Redesigning a nanobody against a GIY-YIG domain protein

The target is a GIY-YIG domain-containing protein from the Bacteroidota/Chlorobiota group.

Target sequence: MFDELEKYKQKDHFFFMGEEEEIYSVCNAPRAESGVYIVYALQGGGIELVYIGSSGKVNNKGKIRHQLGGLYDEIVGLHMFAKETRKKSLGQKLKAEKIEALDVYWYVTLDSENKDIPLFVKATIMQRFYEMSGRLPRWNKEF

Starting nanobody, numbered sequentially along its chain: DVQLVESGGGLVQPGGSLRLSCAASESVSSGAWSAWYRQGPGEQRELVAVISSKGRTYYADSVKGRFTISRDNAKNMVYLLMSNLRPEDTAVYYCNRQGATPWGQGTQVTVSS

Co-folded model of the target and the binder:
């Protein structure tokens, strides 16, 4: 969907298929890397982009600040949901919305080849989504 | 790098059946998901089917009831059984598996009288 993400060499995706799986066992995102991730919901035979997220920061001295657990922990910690609703399992949340699966794409944007600030990349793809659809992804409540 | 080779495509009449196969060059993790995608002429690649490590499946609405994804872990194979084929199923079909390099050559399926 987003051509600007094709340049990142460290990238992959995974599926989470619901109740009999735990997201920590299927998530293949790196624990020590920073970048962006995109969550697609597979529902009713269709696909909807539902969330755009990021992990990692650069400070005013140019240092990369990887969050503990990197992209892995950001995704597995369910930061796509409000803190107060993270108590329910991901499987229960998906069942409540009648979502059959998630397809989660992640991209390392800060590495030896690319020095792209994760929040900037997130903002860029969020802006493109807004231009195409007139709204944010439905799990990104505000931006 | 684990490479994937798709096979089993061909020319078939409407209403016909084919079974696509996806072979990996090396063993893939036994807990891995597998998926089939397709790309028609002038179209973007689209998801067709997924099978989870636990055997749960998901199908695109356009293929539900006609296609079946399956796997044989002992042979390190993933299959797509396609039945009641229609002209709109004409595409290059690609498999993808967790841990493998995606988007190989694919296998052409052509549904035509």
């Amino acid at each position: 969907m987003f051509d600007e993400l094709e340049k990142y060499k460290q990238k992959d995706h995974f599926f989470f298929m619901g109740e009999e799986e735990e997201i920590y066992s299927v998530c293949n995102a790196p624990r020590a890397e920073s970048g962006v991730y995109i969550v697609y919901a597979l529902q009713g035979g269709g696909i909807e982009l539902v969330y755009i997220g990021s992990s990692g920061k650069v400070n005013n001295k140019g240092k990369i600040r990887h969050q503990l657990g990197g992209l892995y922990d950001e995704i597995v910690g369910l930061h796509m949901f409000a803190k107060e609703t993270r108590k329910k399992s991901l499987g229960q949340k998906l069942k409540a919305e009648k979502i059959e699966a998630l397809d989660v794409y992640w991209y390392v944007t800060l590495d030896s080849e690319n020095k792209d600030i994760p929040l900037f990349v997130k903002a860029t793809i969020m802006q493109r989504f807004y231009e195409m659809s007139g709204r944010l992804p439905r799990w990104n409540k505000e931006f | 790098d684990v490479q994937l080779v798709e096979s089993g495509g061909g020319l078939v009449q409407p209403g016909g059946s084919l079974r696509l196969s996806c072979a990996a060059s090396e063993s893939v993790s036994s807990g891995a998901w597998s998926a089939w995608y397709r790309q028609g002429p002038g179209e973007q690649r689209e998801l067709v089917a997924v099978i989870s490590s636990k055997g749960r499946t998901y199908y695109a609405d356009s293929v539900k009831g006609r296609f079946t994804i399956s796997r044989d872990n002992a042979k390190n194979m993933v299959y797509l059984l396609m039945s009641n084929l229609r002209p709109e199923d004409t595409a290059v079909y690609y498999c993808n598996r967790q841990g493998a390099t995606p988007w190989g050559q694919g296998t052409q399926v052509t549904v035509s009288s």

All structures and binding outcomes described here are computed, and none is measured by experiment.

1. Binder residue Y59, in CDR2, only grazes target G45. What does Y59->W do? Prediction: the variant ranks lower, so the starting design remains the incumbent. Tryptophan brushes target G45, G46 and I47, but the pose shifts: binder W33 leaves target H13, and binder Y58 loses its hydrogen bond to the G45 backbone. The larger ring seems to unsettle better contacts than it makes.

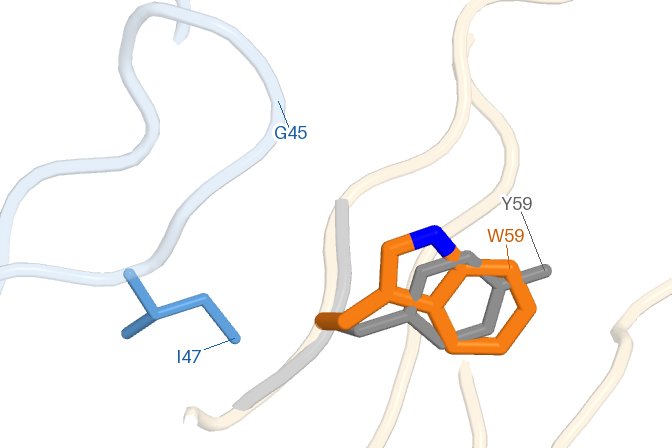
Y59->W near target G45 and I47, with the old binder laid onto the new pose, the old side chain gray, the new one orange and target residues blue. The close-ups each come from a single predicted structure, whose polar contacts are dashed; a bond that most other predictions lack is treated as absent in the text.

2. In CDR2, R56 rests on target M17 and hydrogen-bonds to its backbone, while Y58 lies against target L42, G45 and E100 and bonds to the G45 and G46 backbones. How does R56->K + Y58->F fare? Prediction: it ranks higher and becomes the incumbent. Lysine bonds to the backbones of target M17 and E100 and touches E19. Phenylalanine gives up tyrosine's hydrogen bonds but keeps the packing and adds target Q43. The hydroxyl appears dispensable, and lysine's amine suits backbone carbonyls, though neither substitution can be credited alone.

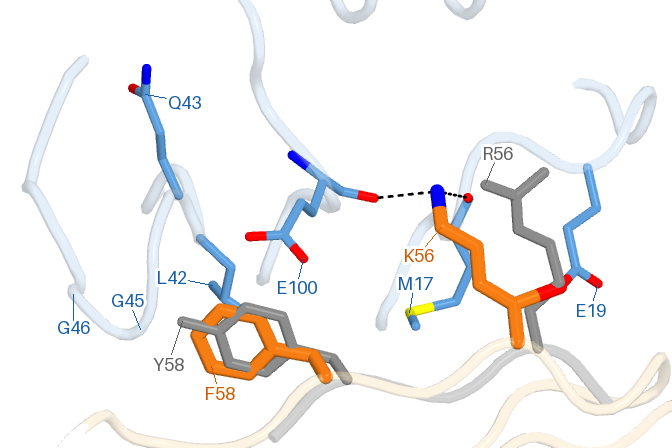
R56->K + Y58->F with target M17, E19, L42, Q43, G45, G46 and E100.

3. S52 in CDR2 now contacts target M17 and hydrogen-bonds to E19. What happens when S52->G removes its side chain? Prediction: the calculation favors glycine, which joins the incumbent. G52 scarcely reaches target M17 and E21, but binder S53 gains hydrogen bonds to E21 and binder K54 settles against target E20. Meanwhile, binder K56 and F58 let go of target E19 and Q43, respectively. Glycine's small size and flexibility may let the loop fit this acidic stretch better.

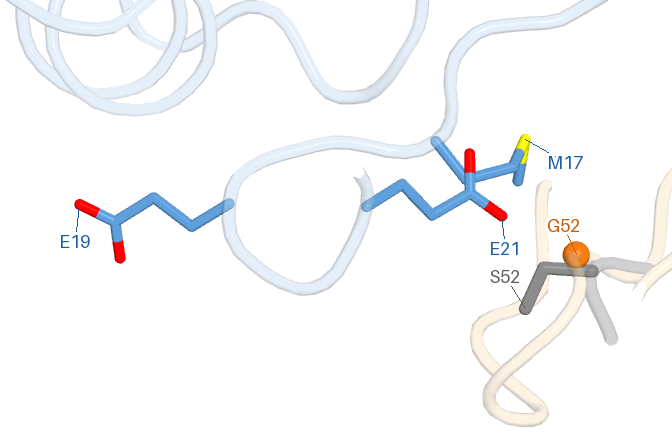
S52->G with target M17, E19 and E21.

4. Binder Y59 still only skims target G45. What about a smaller, branched side chain, Y59->V? Prediction: the ranking is about the same, and the incumbent stays. Valine skims G45 too, and binder K56 picks up packing against target E100. The tyrosine ring probably contributes little here.

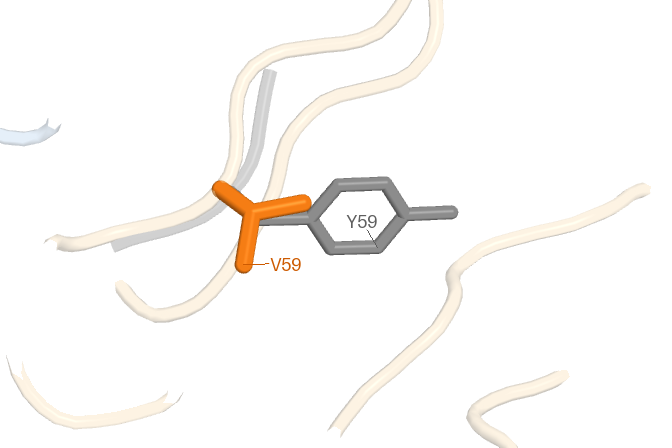
Y59->V, with no target residue close enough to draw.

5. S34 in CDR1 has no steady contact with the target, and binder Y59 has only its light touch on target G45. What follows from S34->M + Y59->S? Prediction: the pair is roughly neutral and is not kept. Neither new side chain adds a contact. Binder K56 and F58 gain packing on target E100 and Q43, while binder A35 leaves target F15 and binder S53 loses its bonds to target E21. These shifts may cancel.

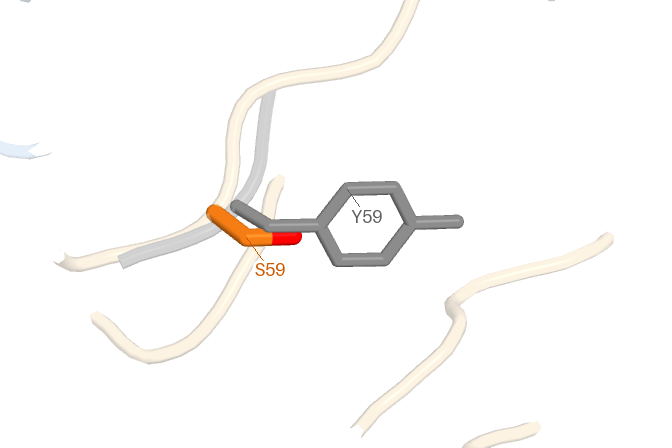
Y59->S, with no target residue near enough to show.

6. In CDR2, S53 hydrogen-bonds to target E21, K54 leans on target E20, and K56 bonds to the target backbone at M17 and E100. How does S53->K + K54->Y + K56->W compare? Prediction: it ranks far worse than the incumbent. K53 merely brushes target M17, Y54 stays on E20, and W56 lies against M17, E100 and A101. Elsewhere, binder Y37 bonds to target Y105, binder F58 trades target E100 for I47, and binder V50 leaves M17. Losing the loop's hydrogen bonds plausibly costs more than the new packing returns, but the substitutions cannot be separated.

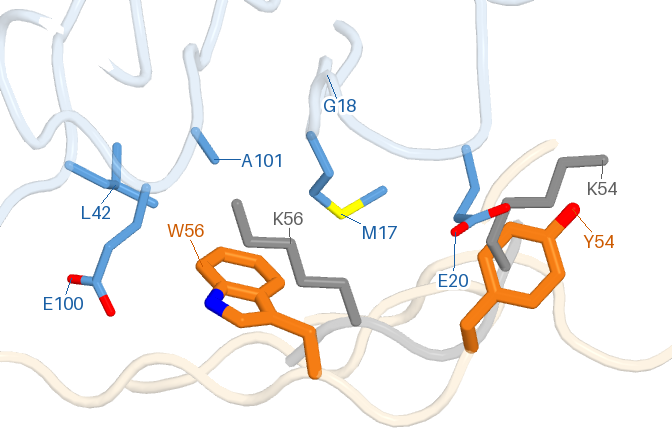
K54->Y + K56->W with target M17, G18, E20, L42, E100 and A101.

7. T57 in CDR2 makes glancing contact with target M17. What does T57->Y bring? Prediction: computed binding is reduced, so threonine stays. The ring engages M17 no more closely, while binder Y37 gains packing on target H13 and F15 and a hydrogen bond to D103. These contacts do not explain the decline.

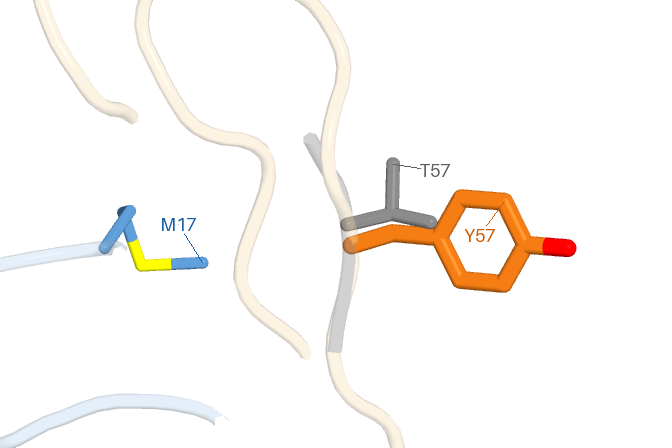
T57->Y with target M17.

8. G31 in CDR1 has no regular partner on the target. Does G31->S matter? Prediction: it is essentially neutral, and the incumbent stands. Serine finds no partner either, which probably accounts for the result.

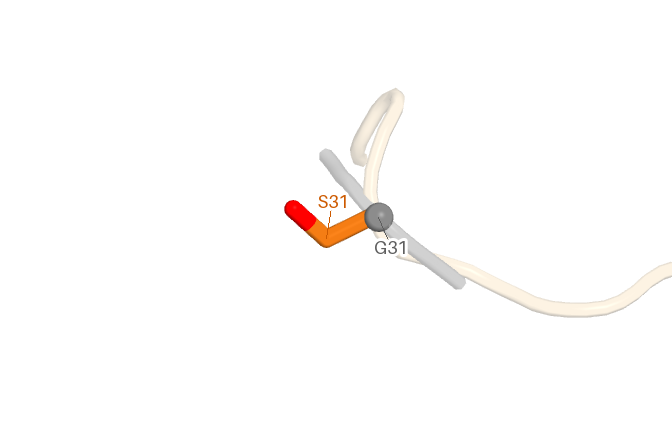
G31->S, with no target residue within drawing range.

9. Binder K54 rests on target E20, and binder F58 covers target L42, G45 and E100. Where does K54->R + F58->V land? Prediction: below the incumbent. Arginine forms a salt bridge with E20, while valine keeps L42 and E100 but misses G45. A likely reading is that the charge pair cannot make up for the lost ring, although neither substitution is tested alone.

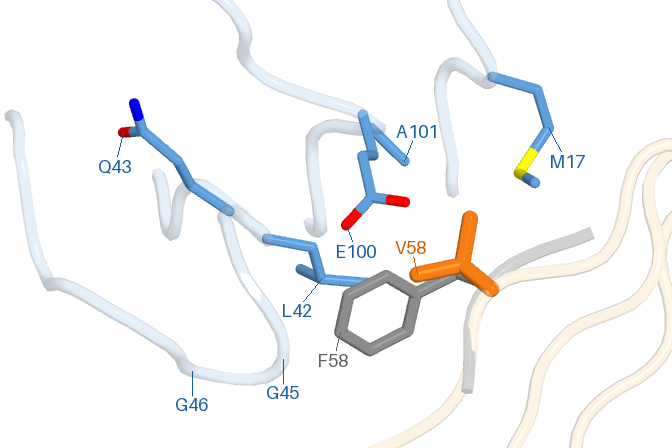
F58->V with target M17, L42, Q43, G45, G46, E100 and A101.

10. Binder S53 hydrogen-bonds to target E21, and binder F58 sits on target L42, G45 and E100. What is the effect of S53->I + F58->S? Prediction: the calculation strongly disfavors the pair. I53 packs against E21 and keeps its backbone bond, but has no hydroxyl to offer. S58 bonds to E100 in place of the ring's packing, and binder Y37 gains contacts with target H13 and D103. Serine is probably too small and polar to cover L42, and the change at 53 may add to the cost.

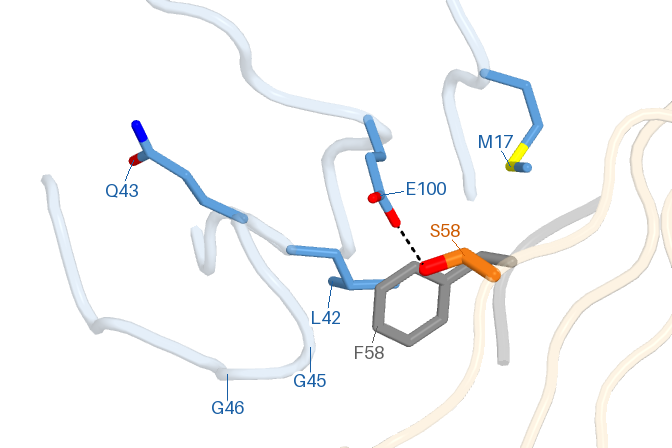
F58->S with target M17, L42, Q43, G45, G46 and E100.

11. Binder S34 makes no lasting target contact. What does S34->M do on its own? Prediction: modelled binding is about unchanged, and the incumbent is retained. Methionine does not engage the target either. Binder A35 leaves target F15, binder S53 loses its backbone bond to target E21, and binder N96 loses its bond to target H13, which suggests that these contacts are not essential.

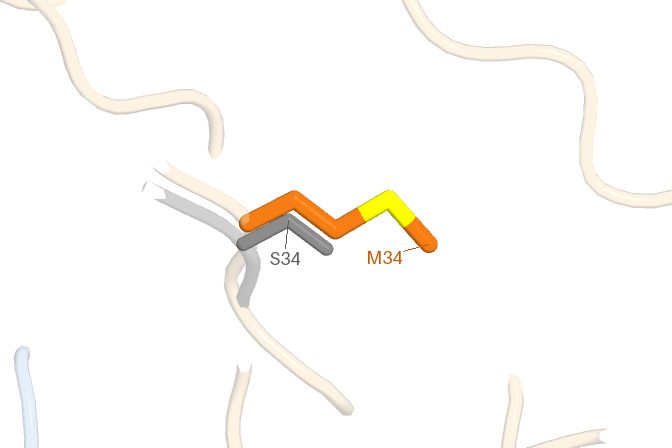
S34->M, with no target residue close enough to appear.

12. Binder G31 and S34 lack steady target contacts, and binder Y59 just reaches target G45. What comes of G31->S + S34->M + Y59->S? Prediction: the combination ranks better and becomes the incumbent. The new residues engage the target no more than the old ones. Binder K56 and F58 gain packing on target E100 and Q43, and the losses of trial 11 recur. Yet the same gains appear in the neutral trial 5, and G31->S alone is neutral too, so the contacts leave this improvement unexplained.

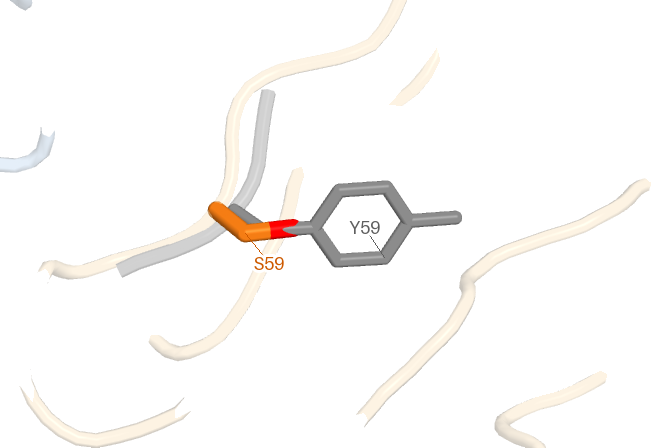
Y59->S in the triple variant, with no target residue close enough to draw.

13. G55 in CDR2 has no consistent target contact. What does the added methyl group of G55->A do? Prediction: the ranking hardly moves, and glycine stays. A55 makes a backbone hydrogen bond to target E19. Such a bond may gain little because it replaces bonds to water.

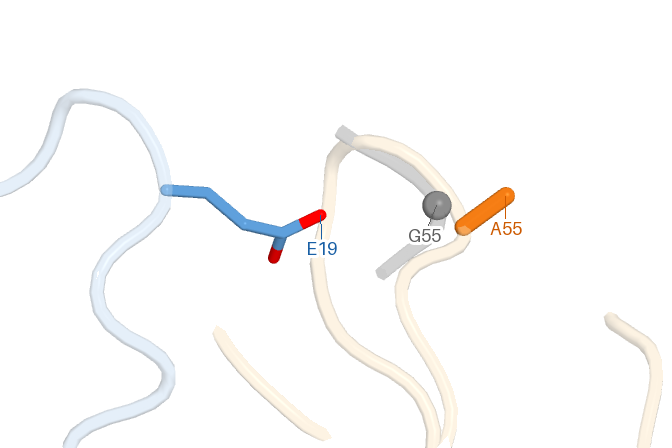
G55->A with target E19.

14. Binder S59 lightly touches target G45. How does S59->H fare? Prediction: it is about neutral, leaving the incumbent in place. Histidine also just grazes G45, consistent with a position at the edge of the interface.

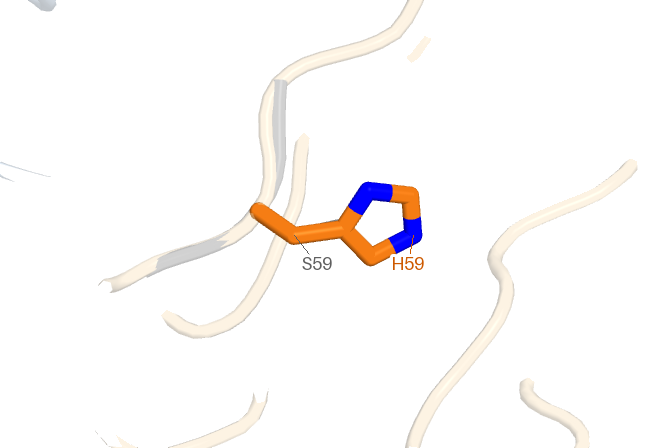
S59->H, with no target residue near enough to show.

15. Binder G52 brushes target M17 and E21, binder S53 now only grazes E21, and binder F58 lies across target L42, Q43, G45 and E100. What happens with G52->P + S53->K + F58->S? Prediction: the set is strongly deleterious and is dropped. No reliable pose emerges, so new contacts cannot be assigned. Proline may stiffen the loop while serine removes the ring's packing, but their shares, and that of lysine, are unknown.

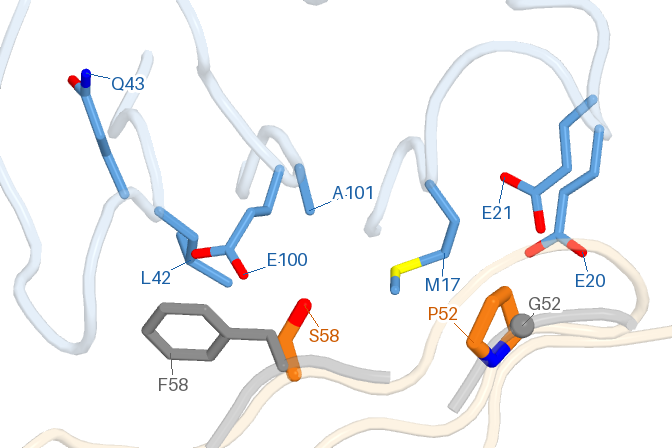
G52->P + F58->S, with the variant laid onto the earlier design's pose, beside target M17, E20, E21, L42, Q43, E100 and A101.

The best design overall comes from trial 12 and carries G31->S + S34->M + S52->G + R56->K + Y58->F + Y59->S. It ranks far higher than the start, and its interface is predicted with confidence.

Final sequence: DVQLVESGGGLVQPGGSLRLSCAASESVSSSAWMAWYRQGPGEQRELVAVIGSKGKTFSADSVKGRFTISRDNAKNMVYLLMSNLRPEDTAVYYCNRQGATPWGQGTQVTVSS

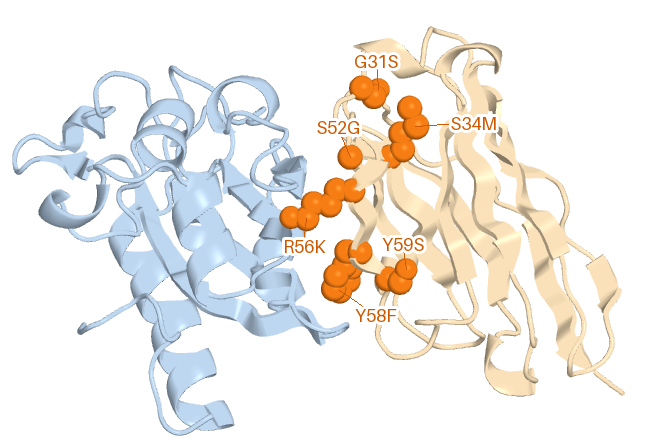
The whole final complex, with the target pale blue, the binder pale orange and the side chains that differ from the start as orange spheres.

What does this target want from a binder? The predictions favor hydrophobic cover for target F15, M17 and I47, supplied by binder W33, L47 and V50, along with a backbone hydrogen bond between binder D61 and target G45. None of those binder positions is varied here, so their importance is inferred from the structure. In CDR2, the predictions favor phenylalanine at 58 against target L42, Q43, G45 and E100, together with lysine at 56 bonding to the target backbone. They also favor glycine at 52, with serine retained at 53 and lysine at 54 beside the target's acidic loop.

The calculation disfavors tyrosine at binder position 57, tryptophan at 59, and every tested combination that shrinks residue 58 or puts large aromatics at 54 and 56. The peripheral binder residues S31, M34 and S59 are favored as a set. An extra hydrogen bond or salt bridge does not guarantee better predicted binding, so each is best weighed against the packing and loop fit that come with it.